# A nanobody on the helical face of a TetR/AcrR regulator

The starting design is a nanobody modelled against helices of its target, a TetR/AcrR family transcriptional regulator from Mycobacteriales. All structures and binding effects here are inferred by computation, not measured.

Target sequence: MPSDAIAQPATAELTGREARWERHNSERQKRILTSAVELIEERAAGAEVSVQQIADRAGLAKSVVYRQFSGRDDLDRRVRAFVLGQFAAALDASMSISVGTLDEILTRTISAVAEWITEHPRIHEFMGTGPTDYDDESIDAISSLKATIADSARATITEVGRSVGIDSSPFDSLPFAVVTMVEGTLTHWVRSADPKPSRDEIVADLAKYTWYMFDGVARSSGLTIDPHVELSTLIAELVSSDAQSRPD

Starting nanobody: DVQLVESGGGLVQPGGSLRLSCAASGFRIRSFGMGWFRQAPGKEREFIGAIRKGSDKTYYEVSEKGRFTISRDNSKNTLYLQMNSLRPEDTAVYYCAADFFDTKKDDYTYWGQGTLVTVSS

A model of the two together, with the target as the first chain:
Amino acid sequence: MPSDAIAQPATAELTGREARWERHNSERQKRILTSAVELIEERAAGAEVSVQQIADRAGLAKSVVYRQFSGRDDLDRRVRAFVLGQFAAALDASMSISVGTLDEILTRTISAVAEWITEHPRIHEFMGTGPTDYDDESIDAISSLKATIADSARATITEVGRSVGIDSSPFDSLPFAVVTMVEGTLTHWVRSADPKPSRDEIVADLAKYTWYMFDGVARSSGLTIDPHVELSTLIAELVSSDAQSRPD
Amino acid sequence: DVQLVESGGGLVQPGGSLRLSCAASGFRIRSFGMGWFRQAPGKEREFIGAIRKGSDKTYYEVSEKGRFTISRDNSKNTLYLQMNSLRPEDTAVYYCAADFFDTKKDDYTYWGQGTLVTVSS
């Protein structure tokens, strides 16, 4: 389509070029972060990955990397944010209550964590070695991830409780307790040269412990929940039951 | 596949209002710190404000307070920027940004492609 019939404003054209420039810089930033992750995965335990190595992998001059990032600490922090953002999104999908029984959701979510820790040990090591929160540099990436996952789970529990007419406040501390138990247990478990029990066994144990804690809180609130029924079906039944048995 | 897509830009008269939207996919916006930025022709990108993950608490650059409001709808996975009392100097490409951590002005990992706002008679 010829554009000679269109009188474009100079402001729109300049903004278009600036938008294309920003998109190019975003792609460059993403390539740098991806290259850093690849190199961290490949490194020997405790080895450093240099900015020069990252630049070479990304196909960029070192000076271009420093234009995108305000030094090594900024680069490292943004690599952690990049990795944890992707991992958190994947875990959130595993925790979706639209598919599966409660038992299946717990098992697949804990299995995803166990798999990540055992298959990405260099990344896991990298996550634990530096601050990622600009407001509190003492908070490491793993602690921030745990808080985020716990808040997501708590928000889901709160929304379900609201929809079925149940006070969810007895569950407020449970997600963080579970996340702490799971992360701490798996981190300790993976340190052994020949971890016992097996991965499948530790995952099953942690899912069972999580269920016991959830079940205990639920029963103290007058709920009996079958962890082997499709959770979406169970919620739908509770919504119907609430309409017939509202308190007072 | 974290993606952000801005919309709602366009031509508006001085003194007018406009609401920008940022549709997110591949993550839940509740779990990320989110921010709005703009870049006027020939100028550096400017921070407008941010909203904390897990809450509705917002922060704004001091010069923008009172005219612009950031909000989100977690059920639609969408971040909003409400802009009131628009002036010609508000003409810019507006960008949505996200980061796994709450961050201030400069360290967002994910960016949208921008939406153009033009304020003129």
């Amino acid at each position: 389509m010829p554009s000679d019939a269109i009188a474009q404003p100079a402001t729109a054209e300049l903004t278009g070029r600036e938008a294309r420039w920003e998109r190019h810089n975003s792609e460059r930033q993403k390539r740098i972060l991806t290259s850093a992750v690849e190199l961290i995965e490949e490194r020997a335990a405790g080895a450093e990955v240099s900015v020069q190595q990252i630049a070479d992998r990304a196909g960029l001059a070192k000076s271009v990397v420093y234009r995108q990032f305000s030094g090594r600490d900024d680069l490292d922090r943004r690599v952690r944010a990049f990795v944890l953002g992707q991992f958190a999104a994947a875990l959130d999908a595993s925790m979706s209550i639209s598919v599966g029984t409660l038992d299946e959701i717990l098992t697949r979510t804990i299995s995803a964590v166990a798999e990540w820790i055992t298959e990405h040990p260099r990344i896991h090591e990298f996550m634990g070695t530096g601050p990622t929160d600009y407001d509190d540099e003492s908070i490491d990436a793993i602690s921030s991830l745990k808080a985020t996952i716990a808040d997501s789970a708590r928000a889901t529990i709160t929304e379900v409780g609201r929809s079925v007419g149940i006070d969810s406040s007895p569950f407020d501390s449970l997600p963080f307790a579970v996340v702490t138990m799971v992360e701490g247990t798996l981190t300790h478990w993976v340190r052994s040269a020949d971890p016992k029990p097996s991965r499948d066994e530790i995952v099953a144990d942690l899912a069972k412990y999580t269920w016991y804690m959830f079940d205990g809180v639920a029963r103290s609130s007058g709920l009996t929940i079958d962890p082997h029924v499709e959770l979406s079906t169970l919620i739908a039944e509770l919504v119907s039951s609430d309409a017939q048995s509202r308190p007072d | 596949d974290v993606q952000l897509v801005e919309s709602g830009g366009g031509l508006v008269q001085p003194g007018g209002s406009l609401r920008l939207s940022c549709a997110a996919s591949g993550f839940r916006i509740r779990s990320f710190g989110m921010g709005w930025f703009r870049q006027a022709p020939g100028k550096e990108r400017e921070f407008i404000g941010a909203i904390r993950k897990g809450s509705d608490k917002t922060y704004y650059e001091v010069s923008e307070k009172g005219r612009f409001t950031i909000s989100r709808d977690n059920s639609k996975n969408t971040l909003y920027l409400q802009m009131n009392s628009l002036r010609p100097e508000d003409t810019a490409v507006y960008y949505c940004a996200a980061d796994f951590f709450d961050t201030k002005k400069d360290d967002y990992t994910y960016w949208g492609q921008g939406t153009l706002v033009t304020v003129s008679s």

Numbering runs sequentially along each chain, without an antibody scheme. From the nanobody's CDR3 loop, Phe100 and Phe101 lie against a target patch around Ala81 and Leu84, while Thr109 and Tyr110 meet target Phe82. In CDR1, Arg28 and Arg30 pair with target Asp92 and Asp151. The framework rests near target Glu22.

Each step alters the parent sequence, meaning the best nanobody so far.

## The CDR1 arginines and CDR3 packing

Step 1 combines arginine 30 to glutamine, phenylalanine 32 to serine and tyrosine 108 to leucine. Arg30 contacts target Asp151 and Ala155, Phe32 covers target Gly85, and Tyr108 grazes target Gln29 and Arg78. Predicted affinity decreases sharply, and no reliable binding arrangement emerges. Losing a salt bridge or either ring could be responsible.

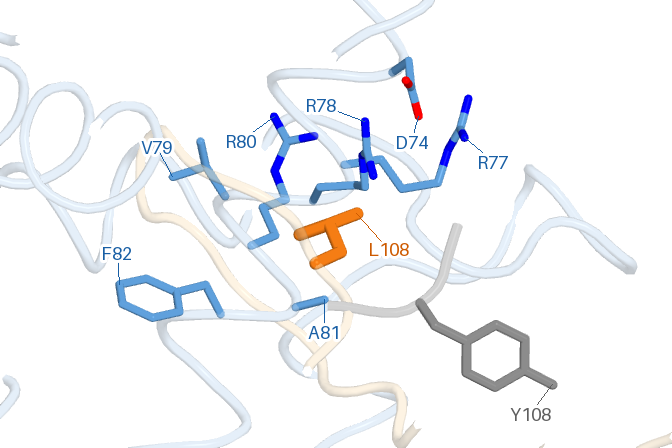
Tyrosine 108 to leucine, overlaid on the parent's pose near target Arg78 and Phe82, with the old side chain gray, the new one orange and target residues blue. Dashes in these pictures mark polar contacts in a single prediction; only those that persist from model to model count as bonds in the text.

Step 2 changes phenylalanine 101 to glutamine, replacing a ring that touches target Arg80, Ala81, Leu84, Thr132, Ala141 and Ser144. The variant ranks far lower and cannot be placed with confidence. A flexible, polar amide is probably a poor substitute for a broad nonpolar surface here.

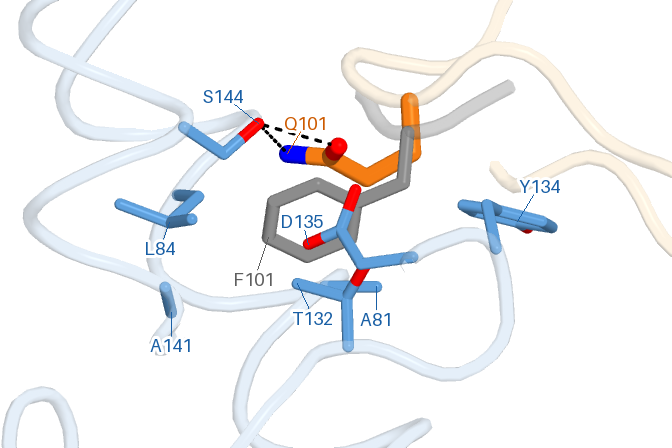
Phenylalanine 101 to glutamine, among target Ala81, Leu84, Ala141 and Ser144.

Step 3 brings together glycine 26 to proline, glycine 54 to asparagine and threonine 109 to glutamine. The glycines brush target Ala89 and Asp151, respectively; Thr109 rests on target Phe82 and makes a backbone hydrogen bond to target Gln29. The combination is expected to hurt greatly, and its orientation is uncertain. Reduced backbone freedom or a longer side chain at 109 might disturb the fit.

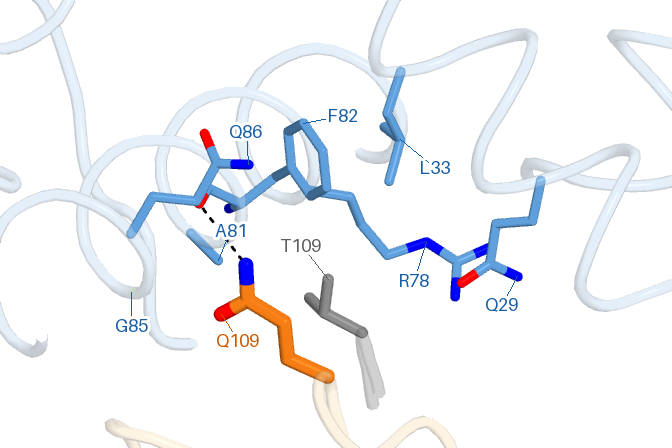
Threonine 109 to glutamine, near target Gln29 and Phe82.

In step 4, arginine 28 to tyrosine replaces a residue that forms a salt bridge with target Asp92 and a hydrogen bond with target Ser152. Predicted affinity is much lower, with no dependable model of the complex. Tyrosine can donate a hydrogen bond but lacks the positive charge this site appears to favor.

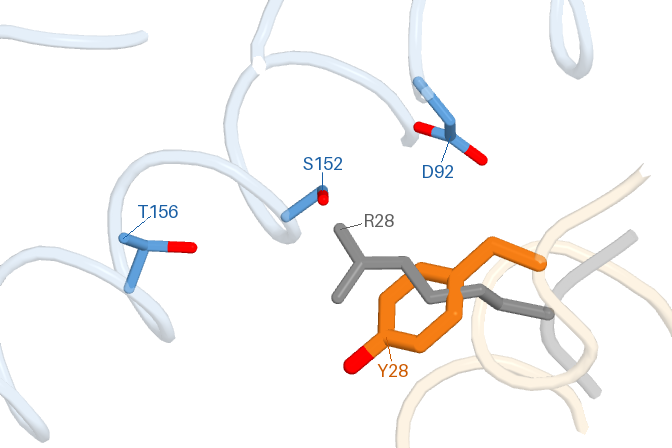
Arginine 28 to tyrosine, beside target Asp92, Ser152 and Thr156.

## Polar positions in CDR3 and CDR1

Step 5 changes aspartate 106 to proline, at a residue only glancing against target Arg78. Predicted affinity increases, and the variant becomes the parent sequence. Proline has no stable target contact, but elsewhere nanobody Arg28 gains a hydrogen bond to target Thr156, and framework Arg45 packs against target Glu22. The benefit may be indirect, since proline restricts loop shape.

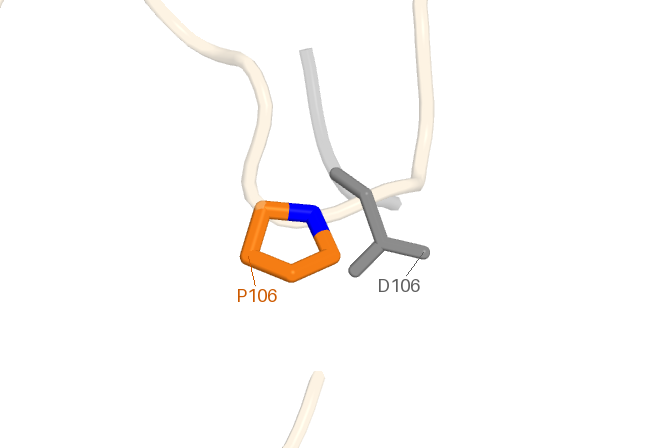
Aspartate 106 to proline, with no target residue near enough to draw.

Step 6, aspartate 99 to asparagine, alters the residue now forming a salt bridge with target Arg77. It comes out far behind in the prediction and has no convincing placement. Because asparagine keeps roughly the same size, the missing charge is the likely cause.

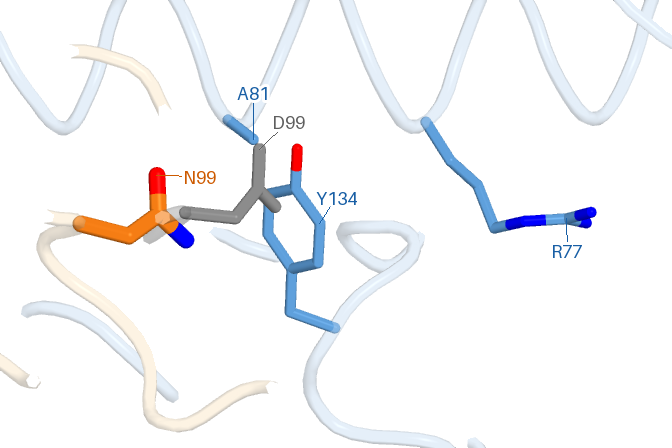
Aspartate 99 to asparagine, near target Arg77, Ala81 and Tyr134.

Step 7 changes serine 31 to asparagine. The serine lightly touches target Asp92, Thr148 and Ser152. This variant ranks higher and is carried forward with Pro106. Asn31 settles against target Thr148, suggesting that its extra reach is useful, although nanobody Arg28 loses its bond to target Thr156.

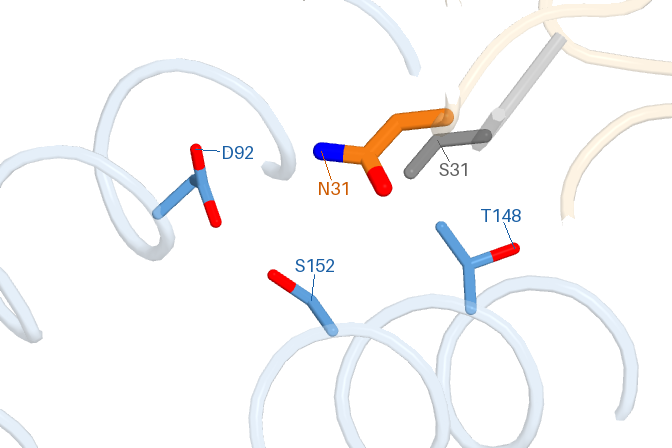
Serine 31 to asparagine, facing target Asp92, Thr148 and Ser152.

## The aromatic center and its surroundings

Step 8 joins arginine 28 to asparagine, phenylalanine 101 to isoleucine and lysine 104 to leucine. Arg28 engages target Asp92 and Ser152, Phe101 spans the patch around target Ala81, and Lys104 skims target Asp135. Predicted affinity decreases steeply. The nanobody shifts: Asn28 touches target Asp92 without a salt bridge, Ile101 retains only target Ala81, and Leu104 has no lasting partner. The pairing of nanobody Asp99 with target Arg77 also breaks. These losses echo earlier steps, though no single substitution can be blamed.

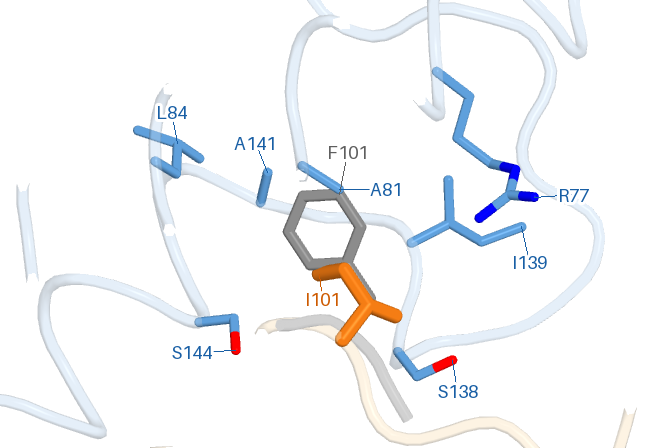
Phenylalanine 101 to isoleucine, among target Arg77, Ala81, Leu84 and Ala141.

Step 9 changes aspartate 107 to glutamine. The aspartate pairs with target Arg77 and leans on target Arg78, but also lies near the negative charge of target Asp74. Predicted affinity is essentially unchanged, so the parent sequence stays. Gln107 makes a backbone hydrogen bond to target Arg77; lost attraction and relieved repulsion may roughly cancel.

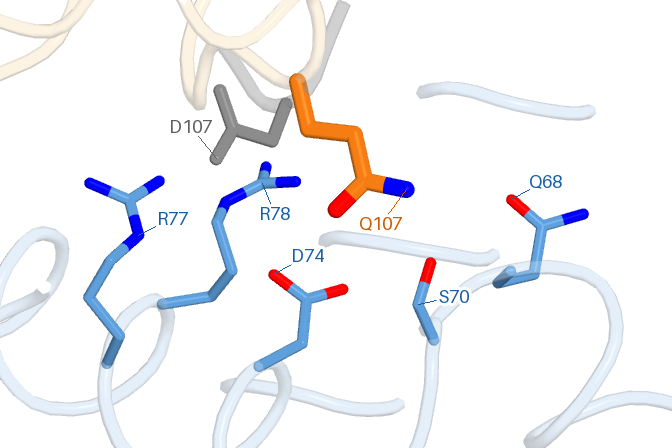
Aspartate 107 to glutamine, beside target Asp74, Arg77 and Arg78.

Step 10, tyrosine 59 to phenylalanine, removes a hydroxyl from a CDR2 residue without persistent target contact. The variant ranks about level and is not retained. Phenylalanine is equally unengaged, which suggests the hydroxyl contributes little.

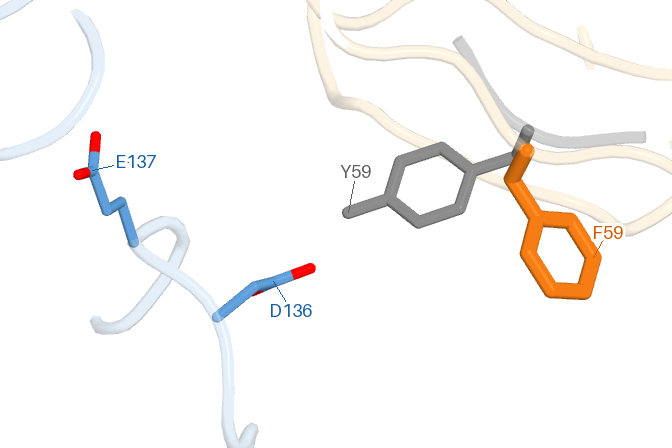
Tyrosine 59 to phenylalanine, with target Asp136 and Glu137.

Step 11 combines asparagine 31 to valine, phenylalanine 100 to tyrosine and tyrosine 110 to histidine. Asn31 meets target Thr148, and Phe100 nestles among target Ala81, Leu84, Gly85, Ala88, Leu145 and Thr148. Tyr110 now only grazes target Phe82 and Gln86. Predicted affinity is far lower, and the binding geometry is unresolved. Burying a hydroxyl in the largely nonpolar site around position 100 could be costly, but the other substitutions may matter too.

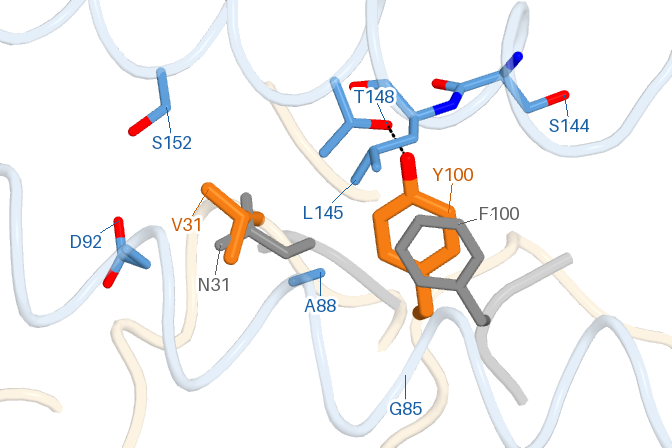
Phenylalanine 100 to tyrosine and asparagine 31 to valine, near target Gly85, Ala88, Leu145 and Thr148.

In step 12, aspartate 102 to tryptophan replaces a residue with no regular target partner. The substitution is expected to hurt. Trp102 reaches target Asp135, and some packing is gained elsewhere, but neighboring Phe101 loses contact with target Leu84 and Ser144. The bulky ring may gain its contact at the expense of more valuable ones.

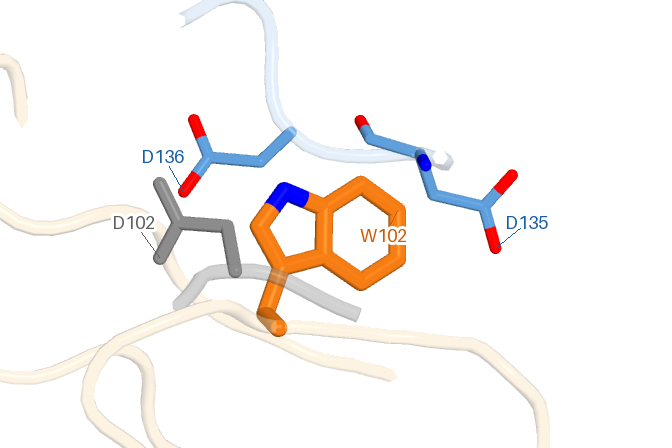
Aspartate 102 to tryptophan, beside target Asp135 and Asp136.

## The CDR3 flank along target Arg78 and Phe82

Step 13 changes tyrosine 110 to leucine, removing a ring in light contact with target Phe82 and Gln86. The variant ranks much lower, with no trustworthy pose. Such slight contacts do not explain so large an effect; the tyrosine may support the loop's conformation.

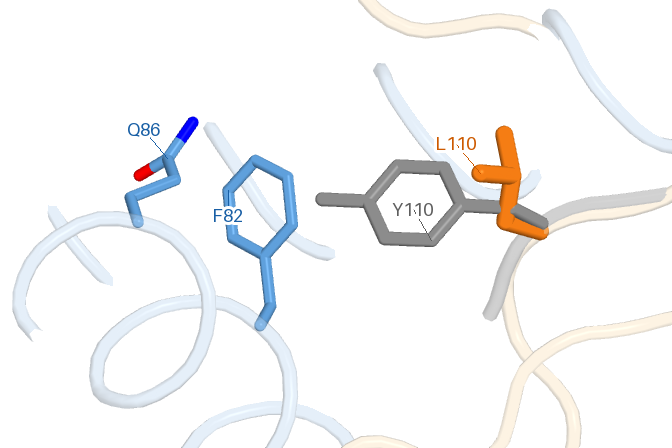
Tyrosine 110 to leucine, overlaid on the parent's pose near target Phe82 and Gln86.

Step 14 combines arginine 52 to lysine, proline 106 to aspartate and aspartate 107 to alanine. Neither Arg52 nor Pro106 contacts the target consistently, while Asp107 sits among target Asp74, Arg77 and Arg78. The combination comes out ahead in the prediction and becomes the parent sequence. Lys52 remains unengaged, and the restored Asp106 brushes target Arg78. Ala107 packs against that arginine and makes a backbone hydrogen bond to target Arg77.

A small neutral residue may suit this patch of mixed charges. However, removing the charge with glutamine brought no gain in step 9, and alanine is never tested alone, so the credit belongs to the combination.

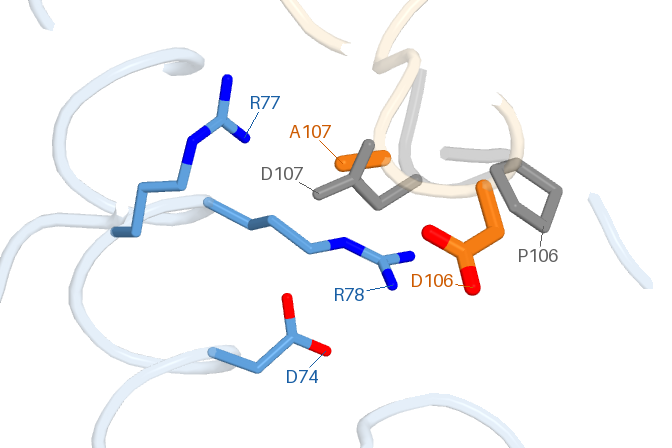
Aspartate 107 to alanine and proline 106 to aspartate, near target Asp74, Arg77 and Arg78.

## The whole interface

The step 14 variant is the best of the series and ranks far higher than the start. Its net substitutions are serine 31 to asparagine, arginine 52 to lysine and aspartate 107 to alanine.

Final nanobody: DVQLVESGGGLVQPGGSLRLSCAASGFRIRNFGMGWFRQAPGKEREFIGAIKKGSDKTYYEVSEKGRFTISRDNSKNTLYLQMNSLRPEDTAVYYCAADFFDTKKDAYTYWGQGTLVTVSS

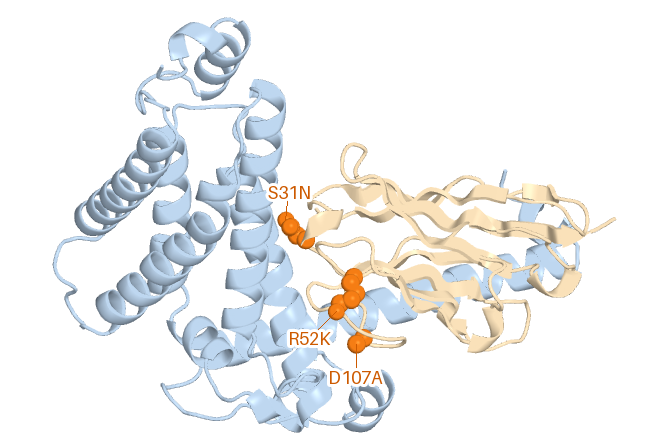
The final complex, with the target pale blue, the nanobody pale orange and side chains that differ from the start as orange spheres.

The predictions favor a binder with phenylalanines at 100 and 101 on the patch around target Ala81 and Leu84, bordered by complementary charges: Arg28 for target Asp92, Asp99 for target Arg77, and Arg30 for target Asp151. Single substitutions support the choices at 28, 99 and 101, whereas those at 30 and 100 rest on contacts and combined changes.

They also favor asparagine at binder position 31, tyrosine at 110 and, more tentatively, alanine at 107. Changes expected to hurt include neutralizing position 28 or 99, giving up the ring at 101 or 110, and placing a bulky tryptophan at 102.